Engineer: An aspartate sits among leucines, alanines and glutamates on a helical face of our target, a DNA-binding response regulator of the OmpR family. The binder is a nanobody, numbered sequentially along its chain.

Target: MRKTVLVVEDEFLIAMDLKLLLERHGWWVLGPAASVEEALALMDEELPAVAILDVTLRDGTVSLVAEALRAEDIPFVVASAYDKPEHVGGEILAGAPNVGKPTDQRLLLAALEQAIYRMNGTSLPLDP

Starting binder: EVQLVESGGGLVQPGGSLRLSCAASGFSLEAFRMSWVRQAPGKGLEWVATIRNPFGTTDYVDSVKGRFTISRDNAKKSLYLQMNSLRAEDTAVYYCAKLRLGSGEIDYRGQGTLVTVSS

Backbone model:
């Protein structure tokens, strides 16, 4: 199945760097989405296999996107400079791997692959 | 736990108005598409209206356009259906529904509230 990653990041150059990195490593990028509203609208049309969430966006925090992802059992990683991102973005973020900001490329790629692997190799709950 | 509780149904004359309410708990109302669906006596479920995302694109079945308005109040965790110019064919049990992302299938719905439009 296609490895689709939702990227939620409101800094355009950071978002584009992530997109290029991920595409080079075999990912299909959904977005990038610069806002909570845009991310939710994208997910209305297509579900990703995994997501990368910036904790603080210009229009608020990413907690609503995280809630939607968990409702569909879609794993996510957080890109945050905060040691405990859930203290900023809400308890919904607890337990998600934090790949840091600035984000280390190898750590990010490994975290995404591990998130997919922990779904026990089965497709996410999307139409087969 | 997700719960949806509808209220505001009743008996009303043709041309009248009702406002249905849906109290939502266990989830953030603005993160999901929310719909009203209805079931007329002896019929299947019919989609009525949907509201998307916090700044709310709305869509309606043709038979209710211009008469019904879906809205929500995220602070009160409530979804509403304002029903104006009611007709006999609007008689149904109305359900508030939370939809799955992607597929748009009903994920959860409440017990419903009965609207009867009769002379």
């Amino acid at each position: 199945m296609r490895k689709t990653v939702l990227v939620v990041e409101d800094e355009f150059l950071i978002a584009m760097d992530l997109k290029l990195l991920l595409e080079r490593h075999g990912w299909w990028v959904l977005g990038p989405a610069a806002s909570v509203e845009e991310a939710l609208a994208l997910m209305d049309e297509e579900l990703p296999a995994v997501a990368i969430l910036d904790v603080t966006l210009r229009d608020g925090t990413v907690s609503l996107v995280a809630e939607a992802l968990r409702a569909e059992d879609i794993p996510f990683v957080v890109a945050s400079a905060y040691d405990k991102p859930e203290h900023v973005g809400g308890e919904i973020l607890a337990g998600a791997p934090n790949v840091g900001k600035p984000t280390d490329q190898r750590l990010l790629l490994a975290a995404l692959e591990q998130a997919i692997y922990r779904m026990n190799g089965t497709s996410l709950p999307l139409d087969p | 736990e997700v719960q949806l509780v509808e209220s505001g149904g009743g008996l009303v004359q043709p041309g009248g108005s009702l406002r249905l309410s849906c109290a939502a708990s266990g989830f953030s109302l603005e993160a999901f598409r929310m719909s009203w669906v209805r079931q007329a006596p002896g019929k299947g479920l019919e989609w009525v209206a949907t509201i998307r995302n916090p700044f709310g694109t709305t869509d309606y079945v043709d038979s209710v356009k211009g008469r019904f308005t879906i809205s929500r109040d995220n602070a009160k965790k409530s979804l509403y259906l304002q029903m104006n110019s009611l007709r006999a064919e609007d008689t149904a049990v109305y359900y508030c529904a939370k939809l799955r992302l992607g597929s748009g299938e009903i994920d959860y719905r409440g017990q419903g509230t009965l609207v009867t439009v009769s002379s």

Analyst: All the structures and binding effects we discuss are computed, and none is measured.

Engineer: Is F32→N in the binder's CDR1 predicted to be harmful or helpful?

Analyst: Very harmful, apparently. F32 rests against target E67, A68 and A71, whereas the asparagine candidate has no reliable placement. A small polar amide probably cannot replace a ring covering two alanines.

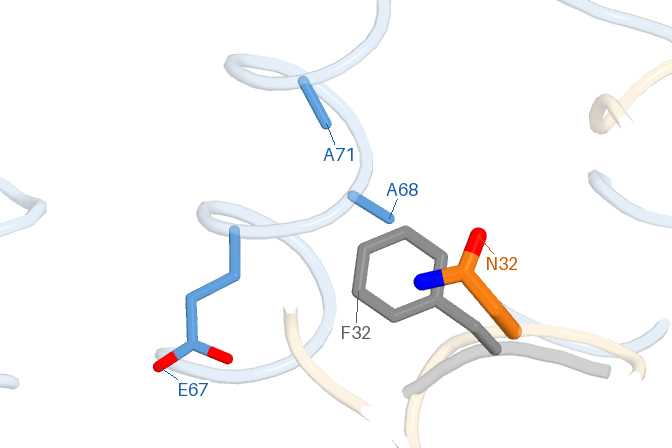
F32→N beside target E67, A68 and A71, with the old side chain gray, the new one orange and target residues blue. The close-ups each come from a single predicted structure, whose polar contacts are dashed; the text counts only contacts that most of the models share.

Engineer: Would E30→R in CDR1 make a stronger or a weaker candidate?

Analyst: Far weaker, the prediction suggests. E30 lies against target L64, and with arginine the binding geometry becomes uncertain. That contact alone doesn't explain so large a loss.

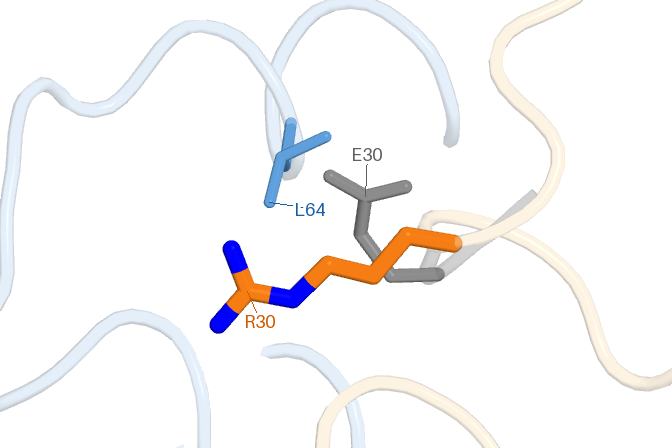
E30→R beside target L64.

Engineer: How should R52→Y in CDR2 rank against the incumbent, our best design so far?

Analyst: Below it in predicted binding. R52 only grazes target D44, and the tyrosine candidate cannot be placed with confidence. Losing a positive charge near that aspartate may matter.

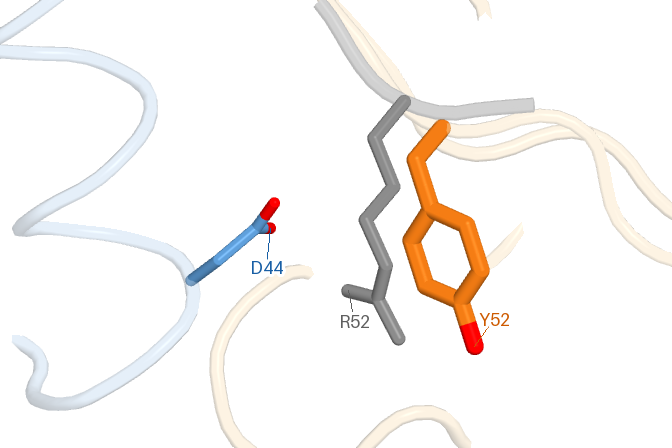
R52→Y beside target D44.

Engineer: For A31→V in CDR1, which way does binding move?

Analyst: Upward, as modelled, so V31 is carried forward. Alanine touches target L64, while valine reaches both L64 and A68, plausibly filling a nonpolar gap along the helix. Elsewhere, binder P54 gains contact with target A41, and binder R33 loses its packing against target D44.

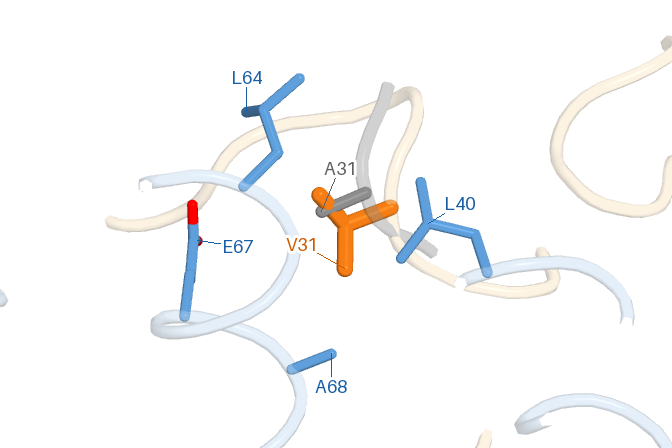
A31→V among target L40, L64, E67 and A68.

Engineer: Does R33→Y in CDR1 strengthen or weaken the complex?

Analyst: It weakens the predicted complex greatly. R33 makes a salt bridge to target D44 and a hydrogen bond to its backbone. Tyrosine yields no dependable arrangement, probably because a neutral ring cannot supply that charge pairing.

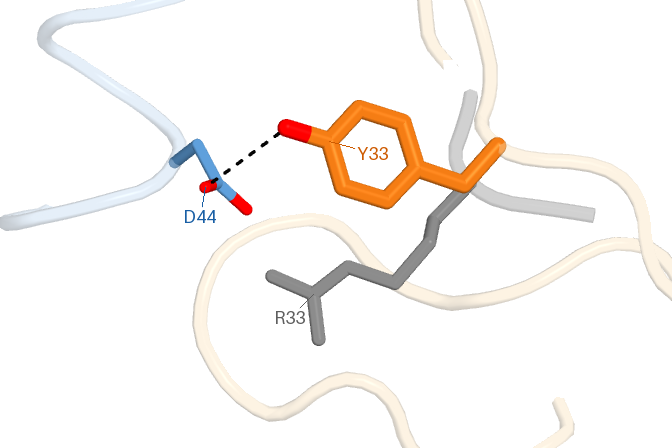
R33→Y beside target D44.

Engineer: Following S28→R in CDR1, how does the candidate compare with the incumbent?

Analyst: It is expected to bind worse. Serine hydrogen-bonds to target E67 through both backbone and side chain, and arginine trades those bonds for packing and a salt bridge. New contacts form with target M43, D44 and E45, but binder F32 loses target E67 and A71, and binder R100 loses its salt bridge to target E72. The longer side chain may shift the whole binder.

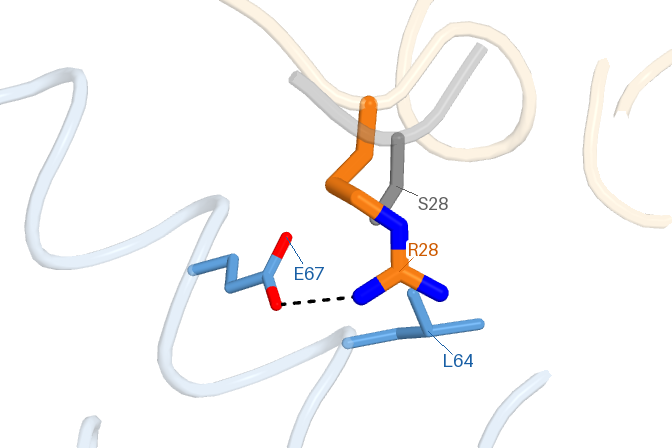
S28→R beside target L64 and E67.

Engineer: Is G102→Y in CDR3 harmful or helpful?

Analyst: Neither, by prediction, so G102 stays. Glycine just brushes target L47, while tyrosine lies across E45, E46 and L47. The added contact brings no evident benefit.

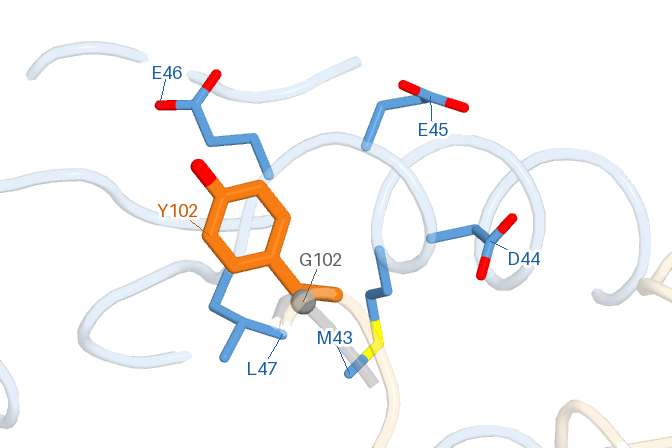
G102→Y near target E45, E46 and L47.

Engineer: Would V31→T give a stronger or a weaker binder?

Analyst: Much weaker, it seems from the modelling. Valine covers target L64 and A68, and threonine leaves no trustworthy pose. The two have nearly the same shape, which suggests that a hydroxyl in place of a methyl suits this nonpolar patch poorly.

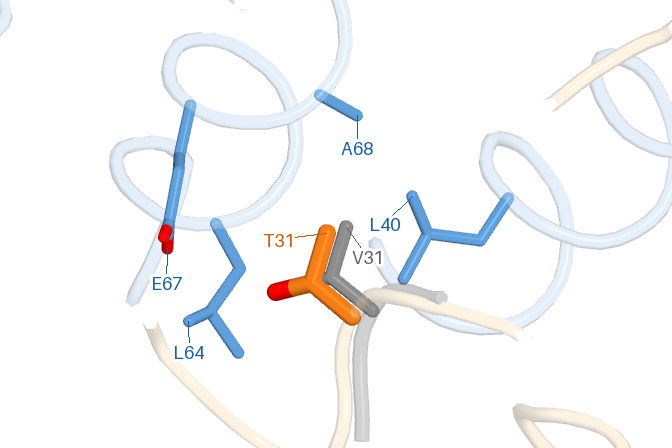
V31→T among target L40, L64, E67 and A68.

Engineer: Where does L101→N in CDR3 rank?

Analyst: Below the incumbent in computed binding. Leucine sits against target A68 and E72, with a backbone hydrogen bond to E72. Asparagine keeps the bond but loses the packing, so the side chain's nonpolar surface appears to count.

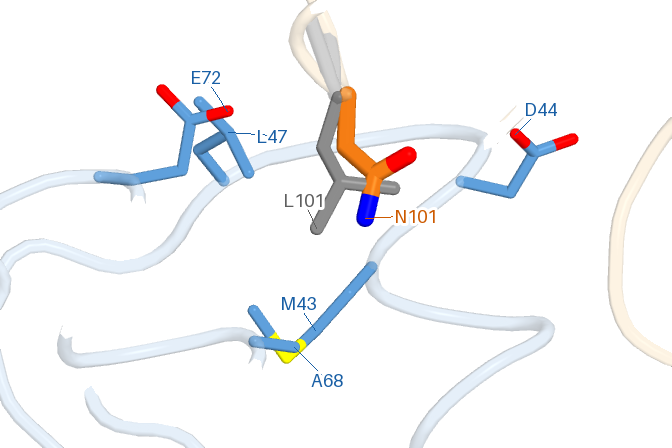
L101→N near target M43, A68 and E72.

Engineer: In which direction does L101→R take binding?

Analyst: Sharply downward in the prediction. Leucine's contacts with target A68 and E72 give way to an uncertain placement. Despite the acids nearby, this partly nonpolar spot may not accommodate a long, charged side chain.

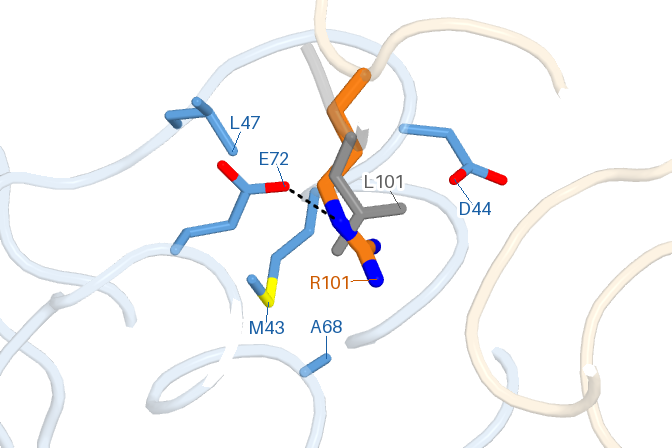
L101→R near target D44, A68 and E72.

Engineer: Does L101→H strengthen or weaken the modelled complex?

Analyst: It does neither, and leucine stays. Histidine keeps the contacts with target A68 and E72, reaches M43 and hydrogen-bonds to D44. Binder R33 and G102 gain contacts too, while binder P54 loses target A41. The cost of burying a polar ring may cancel the gains.

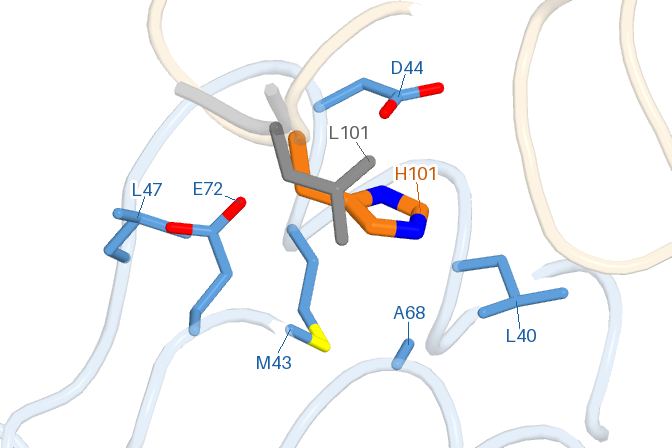
L101→H among target M43, D44, A68 and E72.

Engineer: After N53→K in CDR2, how does the candidate compare?

Analyst: Its predicted binding is worse than the incumbent's. Both side chains merely skim target D44. Binder R33 gains packing there, but binder R52 loses its salt bridge to D44, and binder F32 loses target E67. Another positive charge beside those arginines may disturb their arrangement.

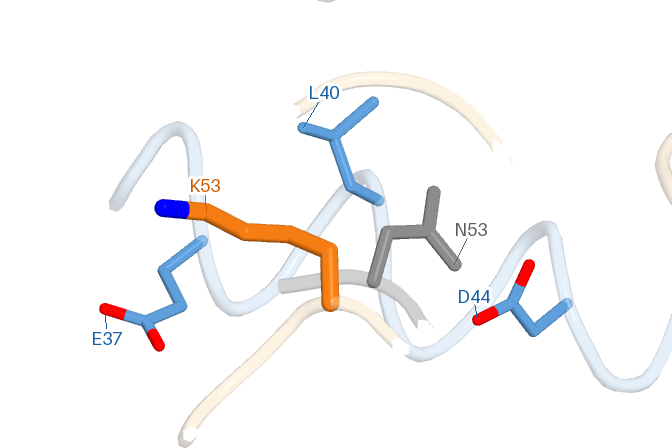
N53→K near target E37, L40 and D44.

Engineer: With V31 now in place, is R52→Y harmful or helpful?

Analyst: Harmful again, according to the prediction. In this incumbent R52 forms a salt bridge with target D44, which tyrosine hardly reaches. Added packing from binder R33 onto D44 apparently fails to compensate.

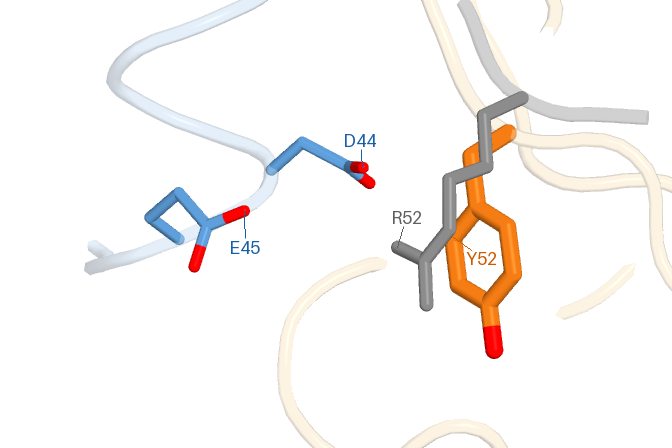
R52→Y beside target D44 and E45.

Engineer: Would R52→G be a stronger or a weaker candidate?

Analyst: Weaker, as computed. Glycine gives up the salt bridge and makes no lasting target contact. Binder R33 again gains packing on target D44, while binder F32 loses target E67. Since a large neutral residue and a tiny one both fall short, the missing charge is a likelier cause than crowding.

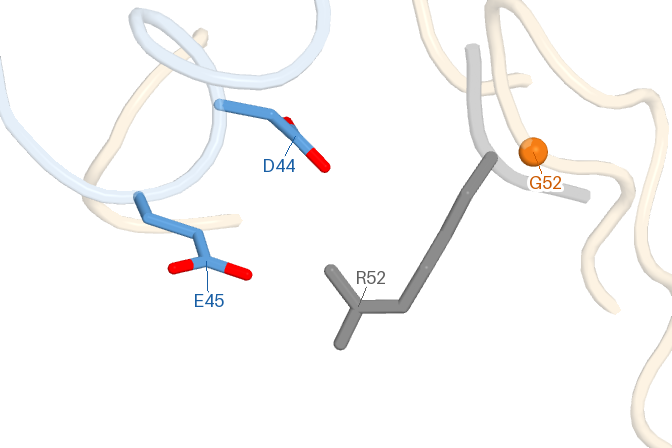
R52→G beside target D44 and E45.

Engineer: How should L101→F rank against the incumbent?

Analyst: Above it in predicted binding, so F101 joins V31. Phenylalanine keeps leucine's contacts with target A68 and E72, including the backbone hydrogen bond, and extends to L40, M43 and D44. Binder G102 adds a backbone-to-backbone hydrogen bond with target M43, and binder R33 settles against target D44. The ring seems to span both helices without histidine's polarity.

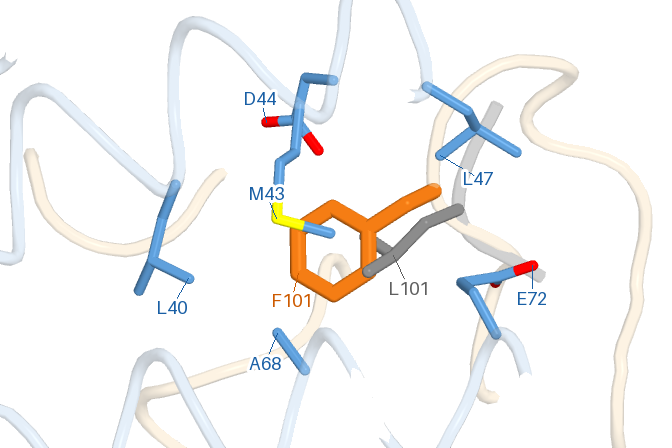
L101→F among target L40, M43, D44, A68 and E72.

Engineer: For N53→G, what is the direction of any change?

Analyst: Upward: modelled binding improves, and G53 is kept. Asparagine grazes target D44, and glycine only grazes E37. However, binder F55 gains a backbone hydrogen bond to target E37, although binder F32 loses target A68. Glycine's flexibility may let CDR2 adopt a better-fitting shape.

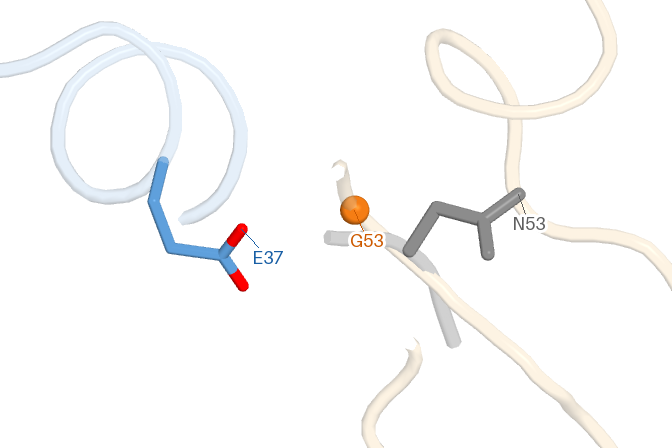
N53→G beside target E37.

Engineer: Does R52→Q strengthen or weaken the complex?

Analyst: It is predicted to weaken it. The salt bridge to target D44 gives way to faint contact with E37 and D44, though binder F32 regains target A68. Glutamine is polar but neutral, which again points to the charge.

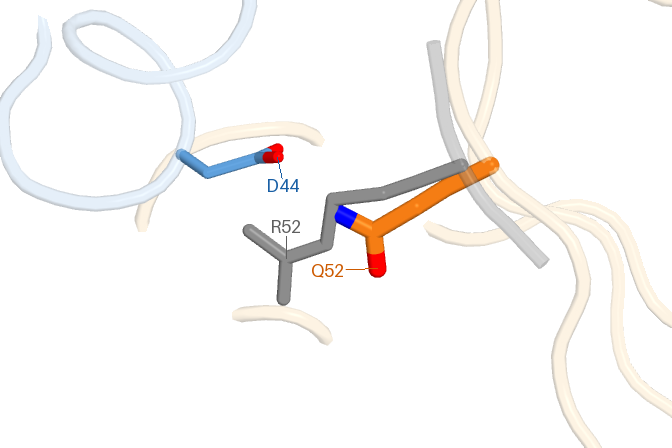
R52→Q beside target D44.

Engineer: Which design is best overall?

Analyst: The one carrying A31→V, N53→G and L101→F. It ranks far above the start in predicted binding, and its interface is modelled with confidence.

Final binder: EVQLVESGGGLVQPGGSLRLSCAASGFSLEVFRMSWVRQAPGKGLEWVATIRGPFGTTDYVDSVKGRFTISRDNAKKSLYLQMNSLRAEDTAVYYCAKLRFGSGEIDYRGQGTLVTVSS

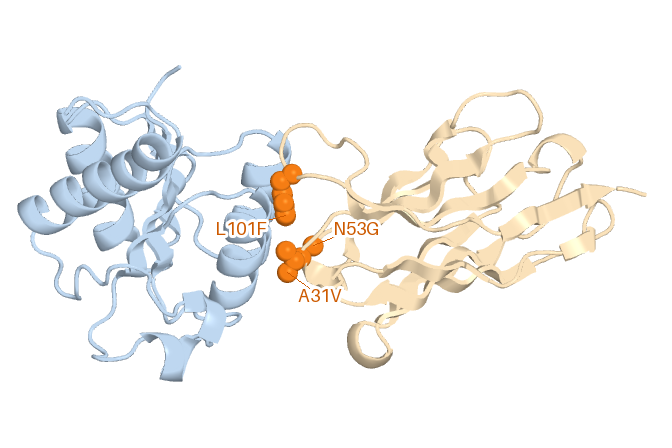
The final complex, with the target pale blue, the binder pale orange and the side chains that differ from the start as orange spheres.

Engineer: What does this target want from a binder?

Analyst: The predictions favor a nonpolar centre: binder V31 against target L64 and A68, binder F32 against target E67 and A71, and binder F101 bridging the two helices. Around it, they favor specific partners for the acids, with binder R33 and R52 pairing with target D44, and the small binder S28 hydrogen-bonding to target E67. They also favor keeping the binder's E30 and placing glycine at its position 53, which may help CDR2 reach target E37.

On the binder, they disfavor small polar side chains at 31, 32 and 101, and the loss of the arginine at 33 or 52. Although the site is acidic, extra positive charge at 28, 30, 53 or 101 lowers predicted binding, so a charge seems useful only where it fits the local geometry.